The target is a demethylmenaquinone methyltransferase from Rhodobacterales, possibly just one domain of it. The site is mostly helical: an N-terminal helix carrying Phe4, Val8, Ile11 and Leu12, and a second stretch running from the loop at Pro202 and Asp203 into a helix bearing Met207, Met208 and His211.

Target sequence: MLTFDAEVTRILDNAYQGADITRRRRASFDALKPGPGEAILDVGCGNGLLTRELARAVGPEGQIIGIDPSDDMLSVAKEKCGAFDQVSFLRGVATDLPLDDAFADKAVSVQVFEYTDDIRAAAAEVLRCIKPGGMLVISDLHFGSFIWFSDVPDRMERMKSSRDQHFASGSIPERLPALLRSEGHLVEDVVPVTLVDHRLNPDGVAMMMMHLMRGFAIDQGHIDAAEAQAWFDQQVALARDGRFFFSITQFVCVARKSGLQEVS

The binder is a nanobody of 119 residues, numbered sequentially along its chain rather than by an antibody scheme.

Starting sequence: EVQLVESGGGLVQPGGSLRLSCAASGRTYDLLAMGWFRQAPGQEREFVALIILIIDITDYSDSAKGRFTISRDNAKNTVYLQMNSLKPEDTGVYFCAALSLSGGRKTYWGQGTQVTVSS

In silico complex, binder last:
């Protein structure tokens, strides 16, 4: 059965395999250090790009479980990972995972906590599924870290303020280390990945954010449609003039679940 | 919450041309992509062409490549399918599709427009 979402997802996979998206995925993978035979959770696995890389790393004796609330995304992920018998997919959310206690050696979550209202509950649920001494990697964009040039600065600040209201907190990455420590877990590292777009790349984060921010600001009544369109068009004009500049930082939080291993 | 209205179908001889239009209305600012599918009687609906509105990328089925062109008019929230060198096997109902980012990626469909290619 052919679906329009499936066709669009296939094309976007090609468009979003550019350097920015690949670098972000690589940073989370490298921090997780997946090894042969490991059982790993990919929480919010989306279209399965990271899941596929994890499957290669753990090999046929390992196990990867991808979890996502979107059936359409899971369908794409299943096709992408179809060659790997060690991969399975479940429908779920970060605050309610359909898995037993202490199932996995490691878990990774990319761009999930930024959409989660109760990050303490989400962290606790993911950690419940990890063995004592296991590893958790959480990667999210810090929406307070972006630098975004405009020569109409008052309008740009209104657009930024509108975007900040989309998330329960636009600064999730700066809160996670303290949250995890308050629960008794070790934070081993926090790795920054700064993305820069000075050309307004059609397959980049800035372009995607421009579309989504325009829509959100109009929908919420933060700015009228004509002014939101003028903002969008002015950013495109800056790119044509060679004056566009955007950056944002992703933070990769690397943690280890505390707890006493049973010792005989 | 998004409505799609197709137009431009009709009866045409083999080798002829038609231009289909799909006008989107309602909550259109969240649209990621628009495209065309077709369905012949007794057949499954098949992909014809799409355009990614965010990054302006197009794609075509093998049967459409070189003969069909998808384009858009952002000012009117309208996409077009220019169909040239039409063949009898192009006969079917052509459906417009739109994919919204809202609500976890929802697909909207038009009612379809009939294209008949016969000698």
């Amino acid at each position: 059965m052919l679906t329009f979402d499936a066709e669009v997802t296939r094309i976007l996979d090609n468009a979003y395999q550019g350097a920015d998206i690949t670098r972000r995925r690589r940073a989370s993978f490298d921090a997780l250090k997946p090894g042969p035979g490991e059982a790993i959770l990919d929480v919010g696995c989306g279209n399965g790009l990271l899941t596929r890389e994890l499957a290669r790393a753990v090999g046929p004796e390992g196990q990867i479980i991808g979890i996502d609330p979107s059936d359409d995304m899971l369908s794409v992920a299943k096709e992408k990972c179809g060659a790997f018998d060690q991969v399975s997919f479940l429908r779920g959310v970060a605050t309610d995972l359909p898995l037993d206690d202490a199932f996995a050696d490691k878990a990774v979550s990319v761009q999930v906590f930024e959409y989660t209202d109760d990050i303490r509950a989400a962290a606790a649920e993911v950690l419940r599924c990890i063995k004592p001494g296991g590893m958790l990697v959480i990667s999210d964009l810090h929406f307070g870290s972006f630098i975004w040039f405009s020569d109409v600065p008052d309008r740009m600040e209104r657009m930024k303020s509108s975007r900040d209201q989309h998330f329960a907190s636009g600064s999730i990455p700066e809160r996670l280390p303290a949250l995890l420590r308050s629960e008794g877990h070790l934070v081993e590292d926090v790795v920054p990945v700064t993305l820069v777009d000075h050309r307004l790349n059609p397959d980049g984060v800035a372009m995607m954010m421009m579309h989504l921010m325009r829509g959100f600001a109009i929908d919420q009544g933060h700015i009228d449609a004509a002014e939101a369109q003028a903002w969008f068009d002015q950013q495109v004009a800056l790119a044509r003039d060679g004056r566009f500049f955007f950056s944002i930082t992703q933070f990769v939080c690397v943690a280890r679940k505390s707890g006493l291993q049973e010792v005989s | 919450e998004v409505q799609l209205v197709e137009s431009g179908g009709g009866l045409v001889q083999p080798g002829g041309s038609l231009r289909l239009s799909c006008a989107a209305s309602g909550r259109t600012y969240d649209l990621l992509a628009m495209g065309w599918f077709r369905q012949a009687p007794g057949q499954e609906r098949e992909f014809v062409a799409l355009i990614i509105l965010i990054i302006d990328i197009t794609d075509y089925s093998d049967s459409a490549k070189g003969r069909f062109t998808i384009s858009r008019d952002n000012a009117k929230n309208t996409v077009y399918l220019q169909m040239n060198s039409l063949k009898p096997e192009d006969t079917g109902v052509y459906f417009c599709a739109a994919l919204s980012l809202s609500g976890g990626r929802k697909t909207y469909w038009g009612q379809g427009t009939q294209v008949t290619v016969s000698s």

Every structure and effect described here is computed by prediction, and none is measured. Each candidate is built from, and compared with, the best design so far, which I call the parent.

The first candidate puts leucine in place of both Ile54 and Ile55 in CDR2, and valine in place of Leu99 and tyrosine in place of Arg105 in CDR3. It is predicted to underperform the parent. In the parent, Ile54 lies against the target's Met207, Met208 and His211, Leu99 covers Phe4, Asp5 and Val8, and Arg105 forms a salt bridge with Asp5. Tyrosine cannot keep that charge pair, but with several changes and no reliable pose, the blame cannot be assigned.

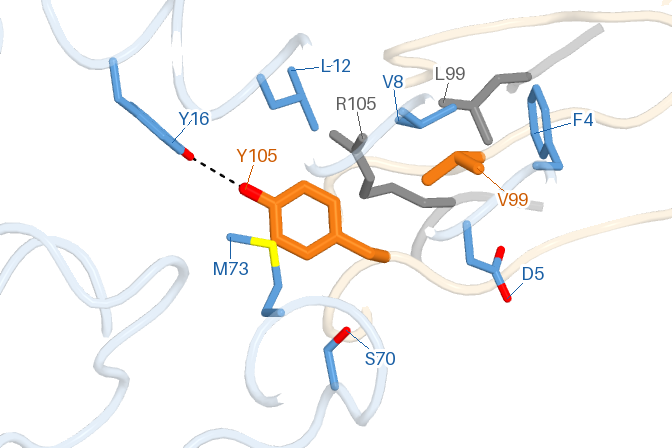
Tyrosine for Arg105 and valine for Leu99 near the target's Phe4, Asp5 and Val8, with old side chains gray, new ones orange and target residues blue. Dashes in these pictures mark polar contacts in a single prediction; the text follows the consensus of the predictions, so the two can differ.

With glycine in place of Asp30 in CDR1, the binder should come out behind the parent. Asp30 has no consistent contact with the target, and the variant cannot be placed with confidence, so the contacts offer no explanation. Glycine may simply loosen the loop.

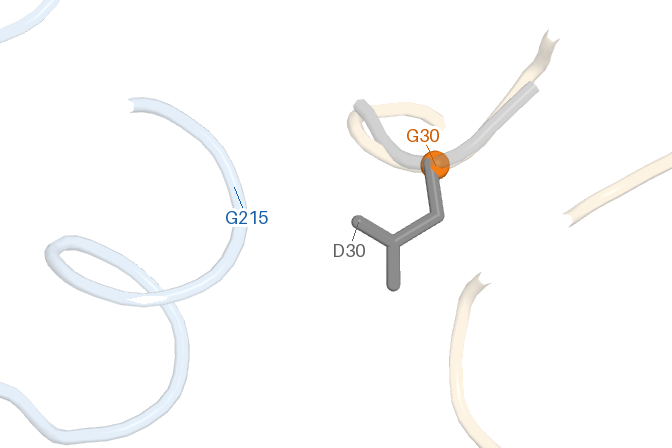
Glycine for Asp30, laid onto the parent's pose, with the target's Gly215.

With aspartate in place of Leu99, predicted engagement of the target wanes. No dependable pose emerges, but the replacement would bring a carboxylate to the target's hydrophobic Phe4 and Val8, right beside the like charge of Asp5, which plausibly accounts for the loss.

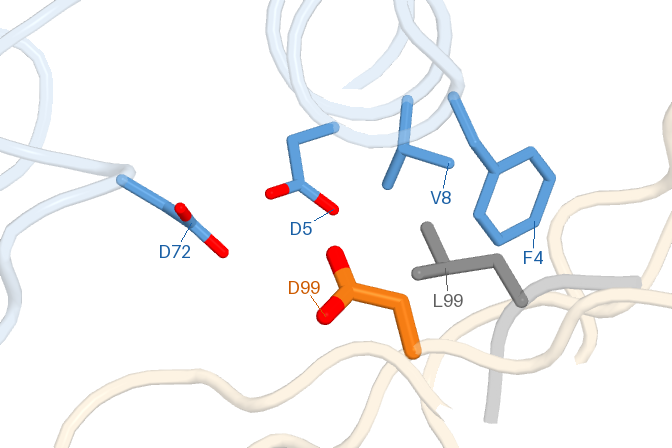
Aspartate for Leu99, with the target's Phe4, Asp5, Val8 and Asp72.

Consider isoleucine in place of Leu32 in CDR1, together with tyrosine in place of Ile54. The pair helps predicted binding and gives us a new parent. Residue 32 moves from the target's Val8 and Leu12 to His211. Residue 54 keeps Met207, trades Met208 and His211 for Val236, and shifts its backbone hydrogen bond from His211 to Arg240. The binder seems to reseat itself, and neither replacement can be credited alone.

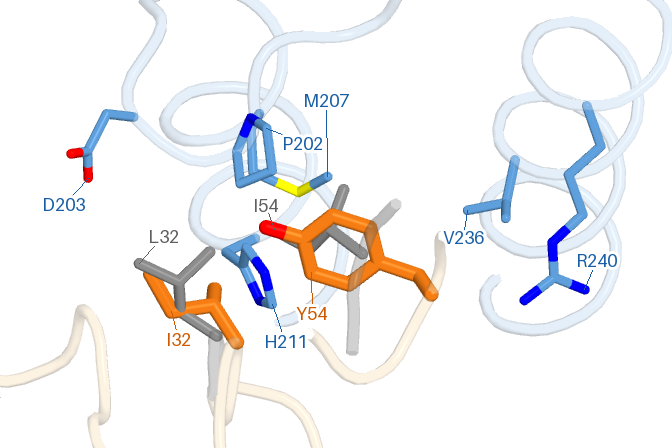
Tyrosine for Ile54 and isoleucine for Leu32, with the old binder laid onto the new pose, and the target's Met207, His211, Val236 and Arg240.

A candidate with isoleucine in place of Tyr29 and alanine in place of Thr107 is predicted to perform like the parent, which stays. Ile29 retains the side-chain contact and backbone hydrogen bond with the target's Arg214, though the bond to His211 goes. Ala107 only grazes Phe4, where threonine rested against it. Those losses appear tolerable in this pose.

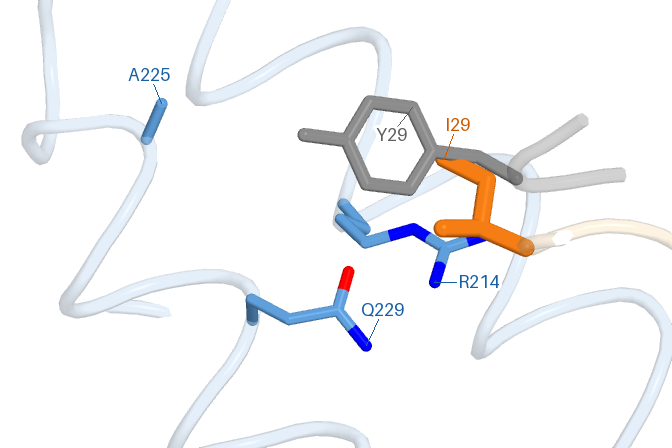
Isoleucine for Tyr29, with the target's Arg214, Ala225 and Gln229.

Arginine in place of Leu99 should fall behind the parent. A positive charge near the target's Asp5 might look attractive, yet the variant finds no convincing pose. Since both charges fare badly here, leucine's hydrophobic fit against Phe4 and Val8 is probably what matters.

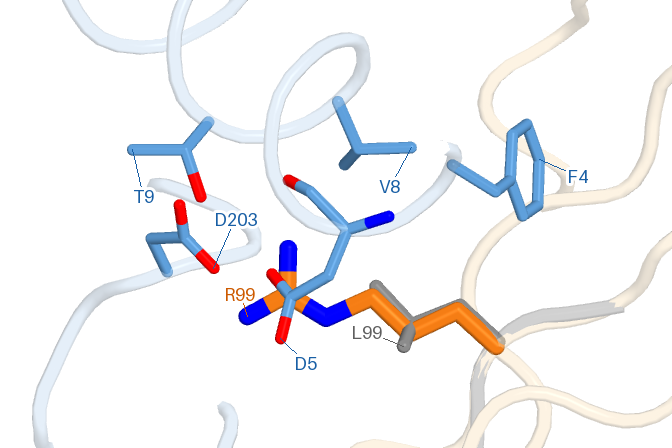
Arginine for Leu99, laid onto the parent's pose, with the target's Phe4, Asp5, Val8 and Thr9.

With arginine in place of Ile57 in CDR2, modelled engagement intensifies, and this becomes the parent. Isoleucine only brushed the target's Ile11, Leu12, Ala15 and Tyr16. Arginine lies along Ile11 and forms a salt bridge with Asp203, so its aliphatic stem and charged tip can each serve a different part of the site. Elsewhere, the binder's Ile52 exchanges Leu12 for Val8, and its Leu101 picks up Met208.

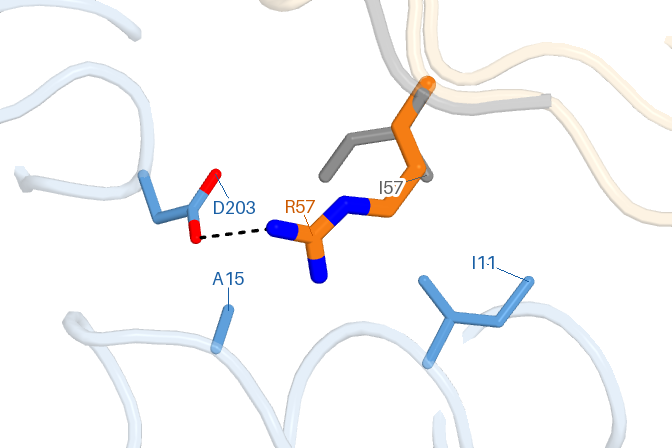
Arginine for Ile57, with the old binder laid onto the new pose, and the target's Ile11, Ala15 and Asp203.

Now take phenylalanine in place of Tyr54, asparagine in place of Ile55, phenylalanine in place of Leu101 and arginine in place of Gly104. Together they greatly help predicted binding, and all are carried forward. In the current parent, Tyr54 sits against the target's Met207, Met208 and His211; phenylalanine keeps these and adds Leu12 and Asp203. Where Ile55 merely leaned on Pro202 and Asp203, asparagine hydrogen bonds to the former's backbone and to the latter.

In CDR3, Phe101 extends the contact from the target's Met208 to Leu212, which the binder's Ile32 now also reaches. Gly104 hardly met Tyr115, whereas Arg104 pairs with Asp68 and rests on Pro69. Each side chain suits its surroundings, but their shares of the gain cannot be separated.

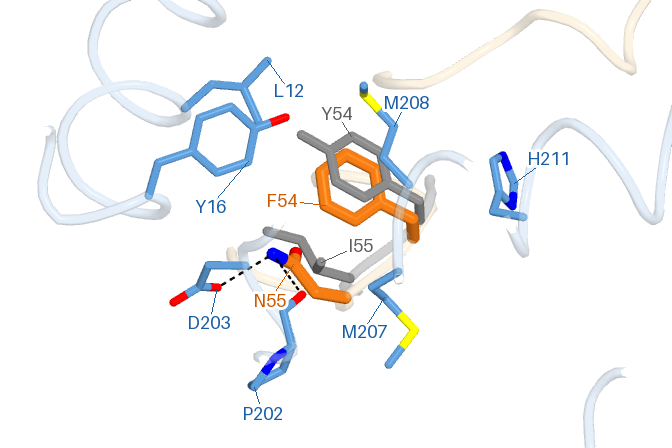
Phenylalanine for Tyr54 and asparagine for Ile55, with the target's Leu12, Pro202, Asp203, Met207, Met208 and His211.

Phenylalanine in place of both Ile32 and Asp59 is predicted to underperform the parent by a wide margin. Ile32 nestled against the target's Met208 and Leu212, while the ring only skims Leu12 and His211, perhaps because it is too bulky. Phe59 keeps Ile11 but forfeits the salt bridge to Arg10. The binder's Phe101 also loses Met208. Either replacement could be responsible.

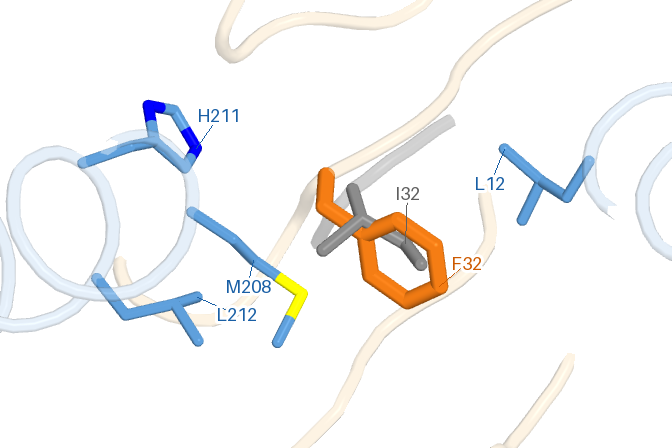
Phenylalanine for Ile32, with the target's Leu12, Met208, His211 and Leu212.

Tyrosine in place of Phe54, with proline in place of Gly103, should come out level with the parent, which is retained. Tyrosine holds the target's Met207, Met208 and His211 while giving up Leu12 and Asp203, and proline, like glycine, only grazes Tyr115. Either ring seems acceptable at 54, which suggests that removing the hydroxyl was not the main source of the earlier large gain.

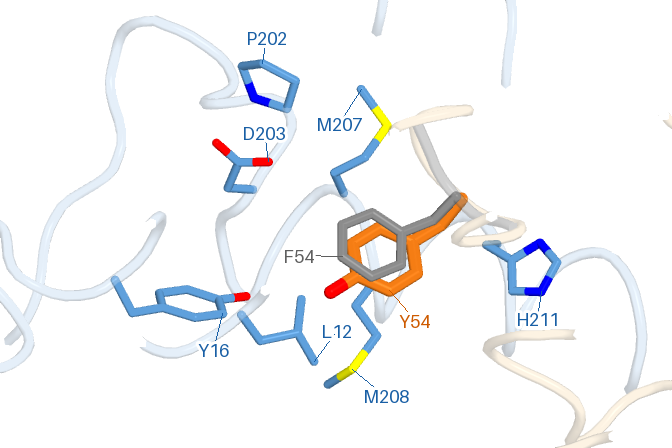
Tyrosine for Phe54, with the target's Leu12, Asp203, Met207, Met208 and His211.

With serine in place of Leu53, tryptophan in place of Phe54, arginine in place of Asp59 and methionine in place of Ala97, predicted engagement wanes sharply. Ser53 loses a faint contact with the target's His211, and Trp54 keeps most of its patch, exchanging Leu12 for Ala15. Arg59 replaces the salt bridge to Arg10 with a like charge. Met97 no longer meets Phe4, nor does the binder's Leu50, and its Leu31 loses a backbone hydrogen bond to His211. Crowding near Phe4 and charge repulsion are both plausible causes.

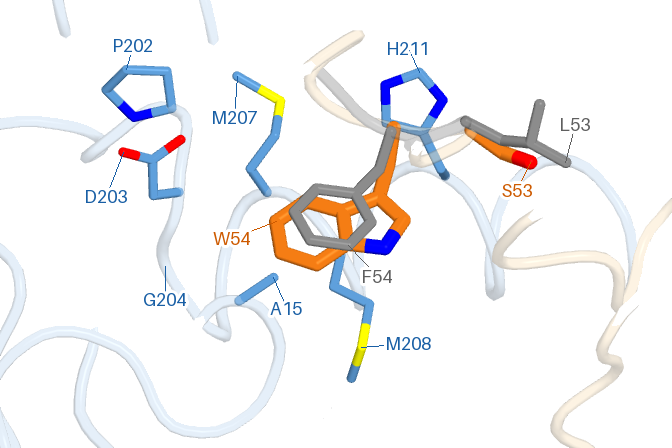
Tryptophan for Phe54 and serine for Leu53, with the target's Ala15, Asp203, Met207, Met208 and His211.

Then there is aspartate in place of Ser102 in CDR3. It leaves predicted binding essentially unchanged, so the parent stands. Serine just reaches the target's His166, and aspartate is similarly marginal against His166 and Phe167. A position this peripheral can apparently carry a charge at little cost.

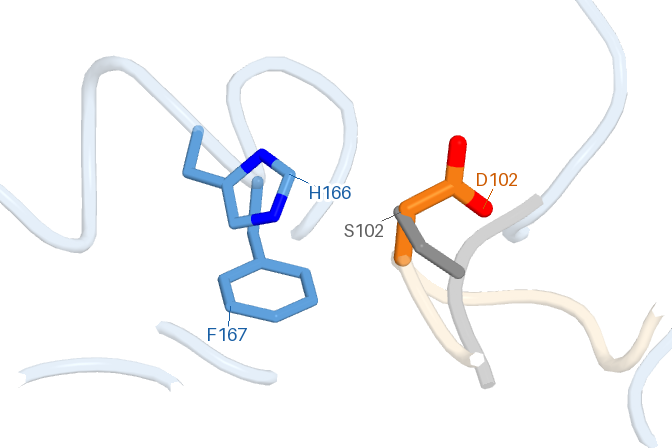
Aspartate for Ser102, with the target's His166 and Phe167.

A candidate with isoleucine in place of both Tyr29 and Phe54, serine in place of Asp59 and glutamine in place of Thr107 is predicted to perform far below the parent. The pose shifts. Residue 29 leaves the target's Gly215, Phe216 and Asp219 for Arg214, and residue 54 keeps only Met207 as it slides toward Phe232 and Val236. Ser59 lacks the Arg10 salt bridge, and the binder's Asp30, Leu31 and Ile32 lose their holds on His166, His211 and Leu212, respectively. New interactions, including hydrogen bonds from Gln107 to the backbone of the target's Phe4 and Asp5, evidently do not compensate.

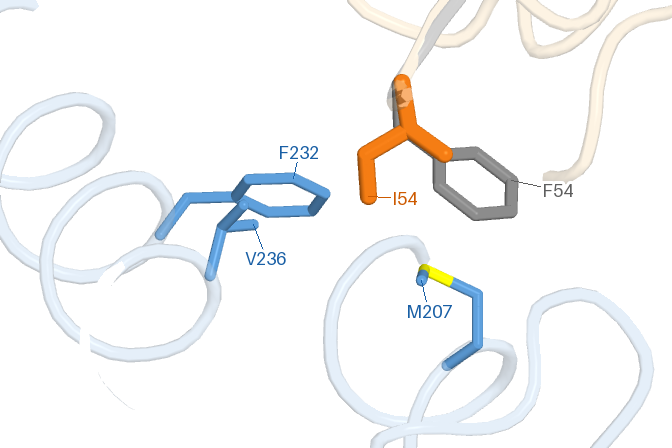
Isoleucine for Phe54, with the old binder laid onto the new pose, and the target's Met207, Phe232 and Val236.

With phenylalanine in place of both Leu53 and Leu99, the binder should finish far behind the parent. Residue 53 remains marginal at the target's His211, but Phe99 keeps only Val8, letting go of Phe4 and Asp5. The binder's Leu31, Ile32 and Ala33 lose contacts too. I suspect the ring at 99 is too large, although the change at 53 cannot be excluded.

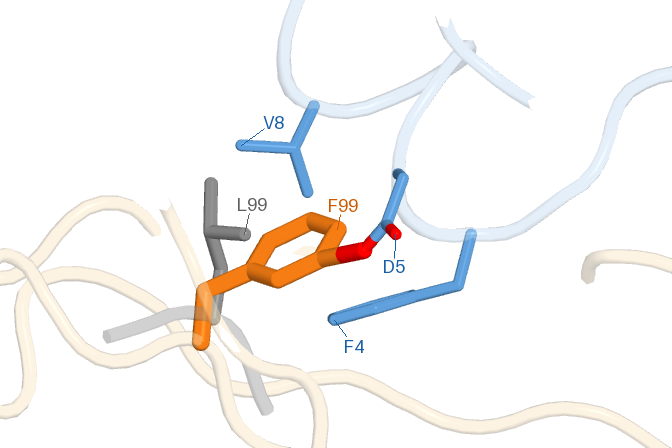
Phenylalanine for Leu99, with the target's Phe4, Asp5 and Val8.

With glutamate in place of Asp59, modelled engagement persists about unchanged, and the parent is kept. Glutamate preserves the salt bridge to the target's Arg10 and the contact with Ile11. It also escapes aspartate's close approach to the like-charged Glu7, without evident benefit.

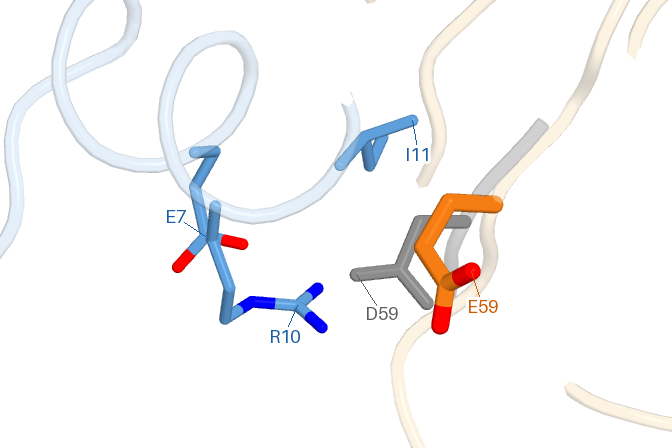
Glutamate for Asp59, with the target's Glu7, Arg10 and Ile11.

The best design overall therefore carries Ile32, Phe54, Asn55, Arg57, Phe101 and Arg104. It is predicted to bind far better than the starting nanobody, with a confidently modelled interface.

Final sequence: EVQLVESGGGLVQPGGSLRLSCAASGRTYDLIAMGWFRQAPGQEREFVALIILFNDRTDYSDSAKGRFTISRDNAKNTVYLQMNSLKPEDTGVYFCAALSFSGRRKTYWGQGTQVTVSS

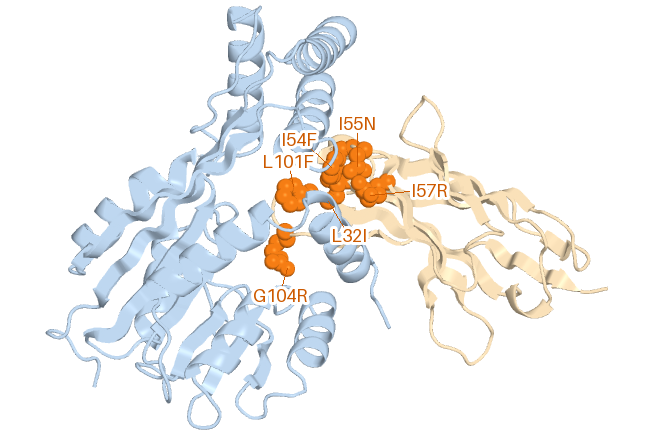
The whole final complex, with the target pale blue, the binder pale orange and side chains that differ from the start as orange spheres.

The predictions favor a binder that covers two hydrophobic patches. The target's Phe4 and Val8 are met by the binder's small Ala33 and Ala97, along with Phe37, Leu50 and Leu99. The patch around Met207, Met208, His211 and Leu212 takes isoleucine at binder position 32, phenylalanine or tyrosine at 54, and phenylalanine at 101.

Around these patches, the predictions favor matched polar partners: the binder's Arg57 and Asn55 for Asp203, Arg104 for Asp68, Arg105 for Asp5, and either acidic residue at 59 for Arg10. Of these, only the gain from Arg57 is shown in isolation. Binder positions 102 and 103 look tolerant. The changes to avoid are a charge at 99 and glycine at 30 and, less certainly because they come only in combinations, extra bulk at 32, 97 or 99 and loss of the acid at 59.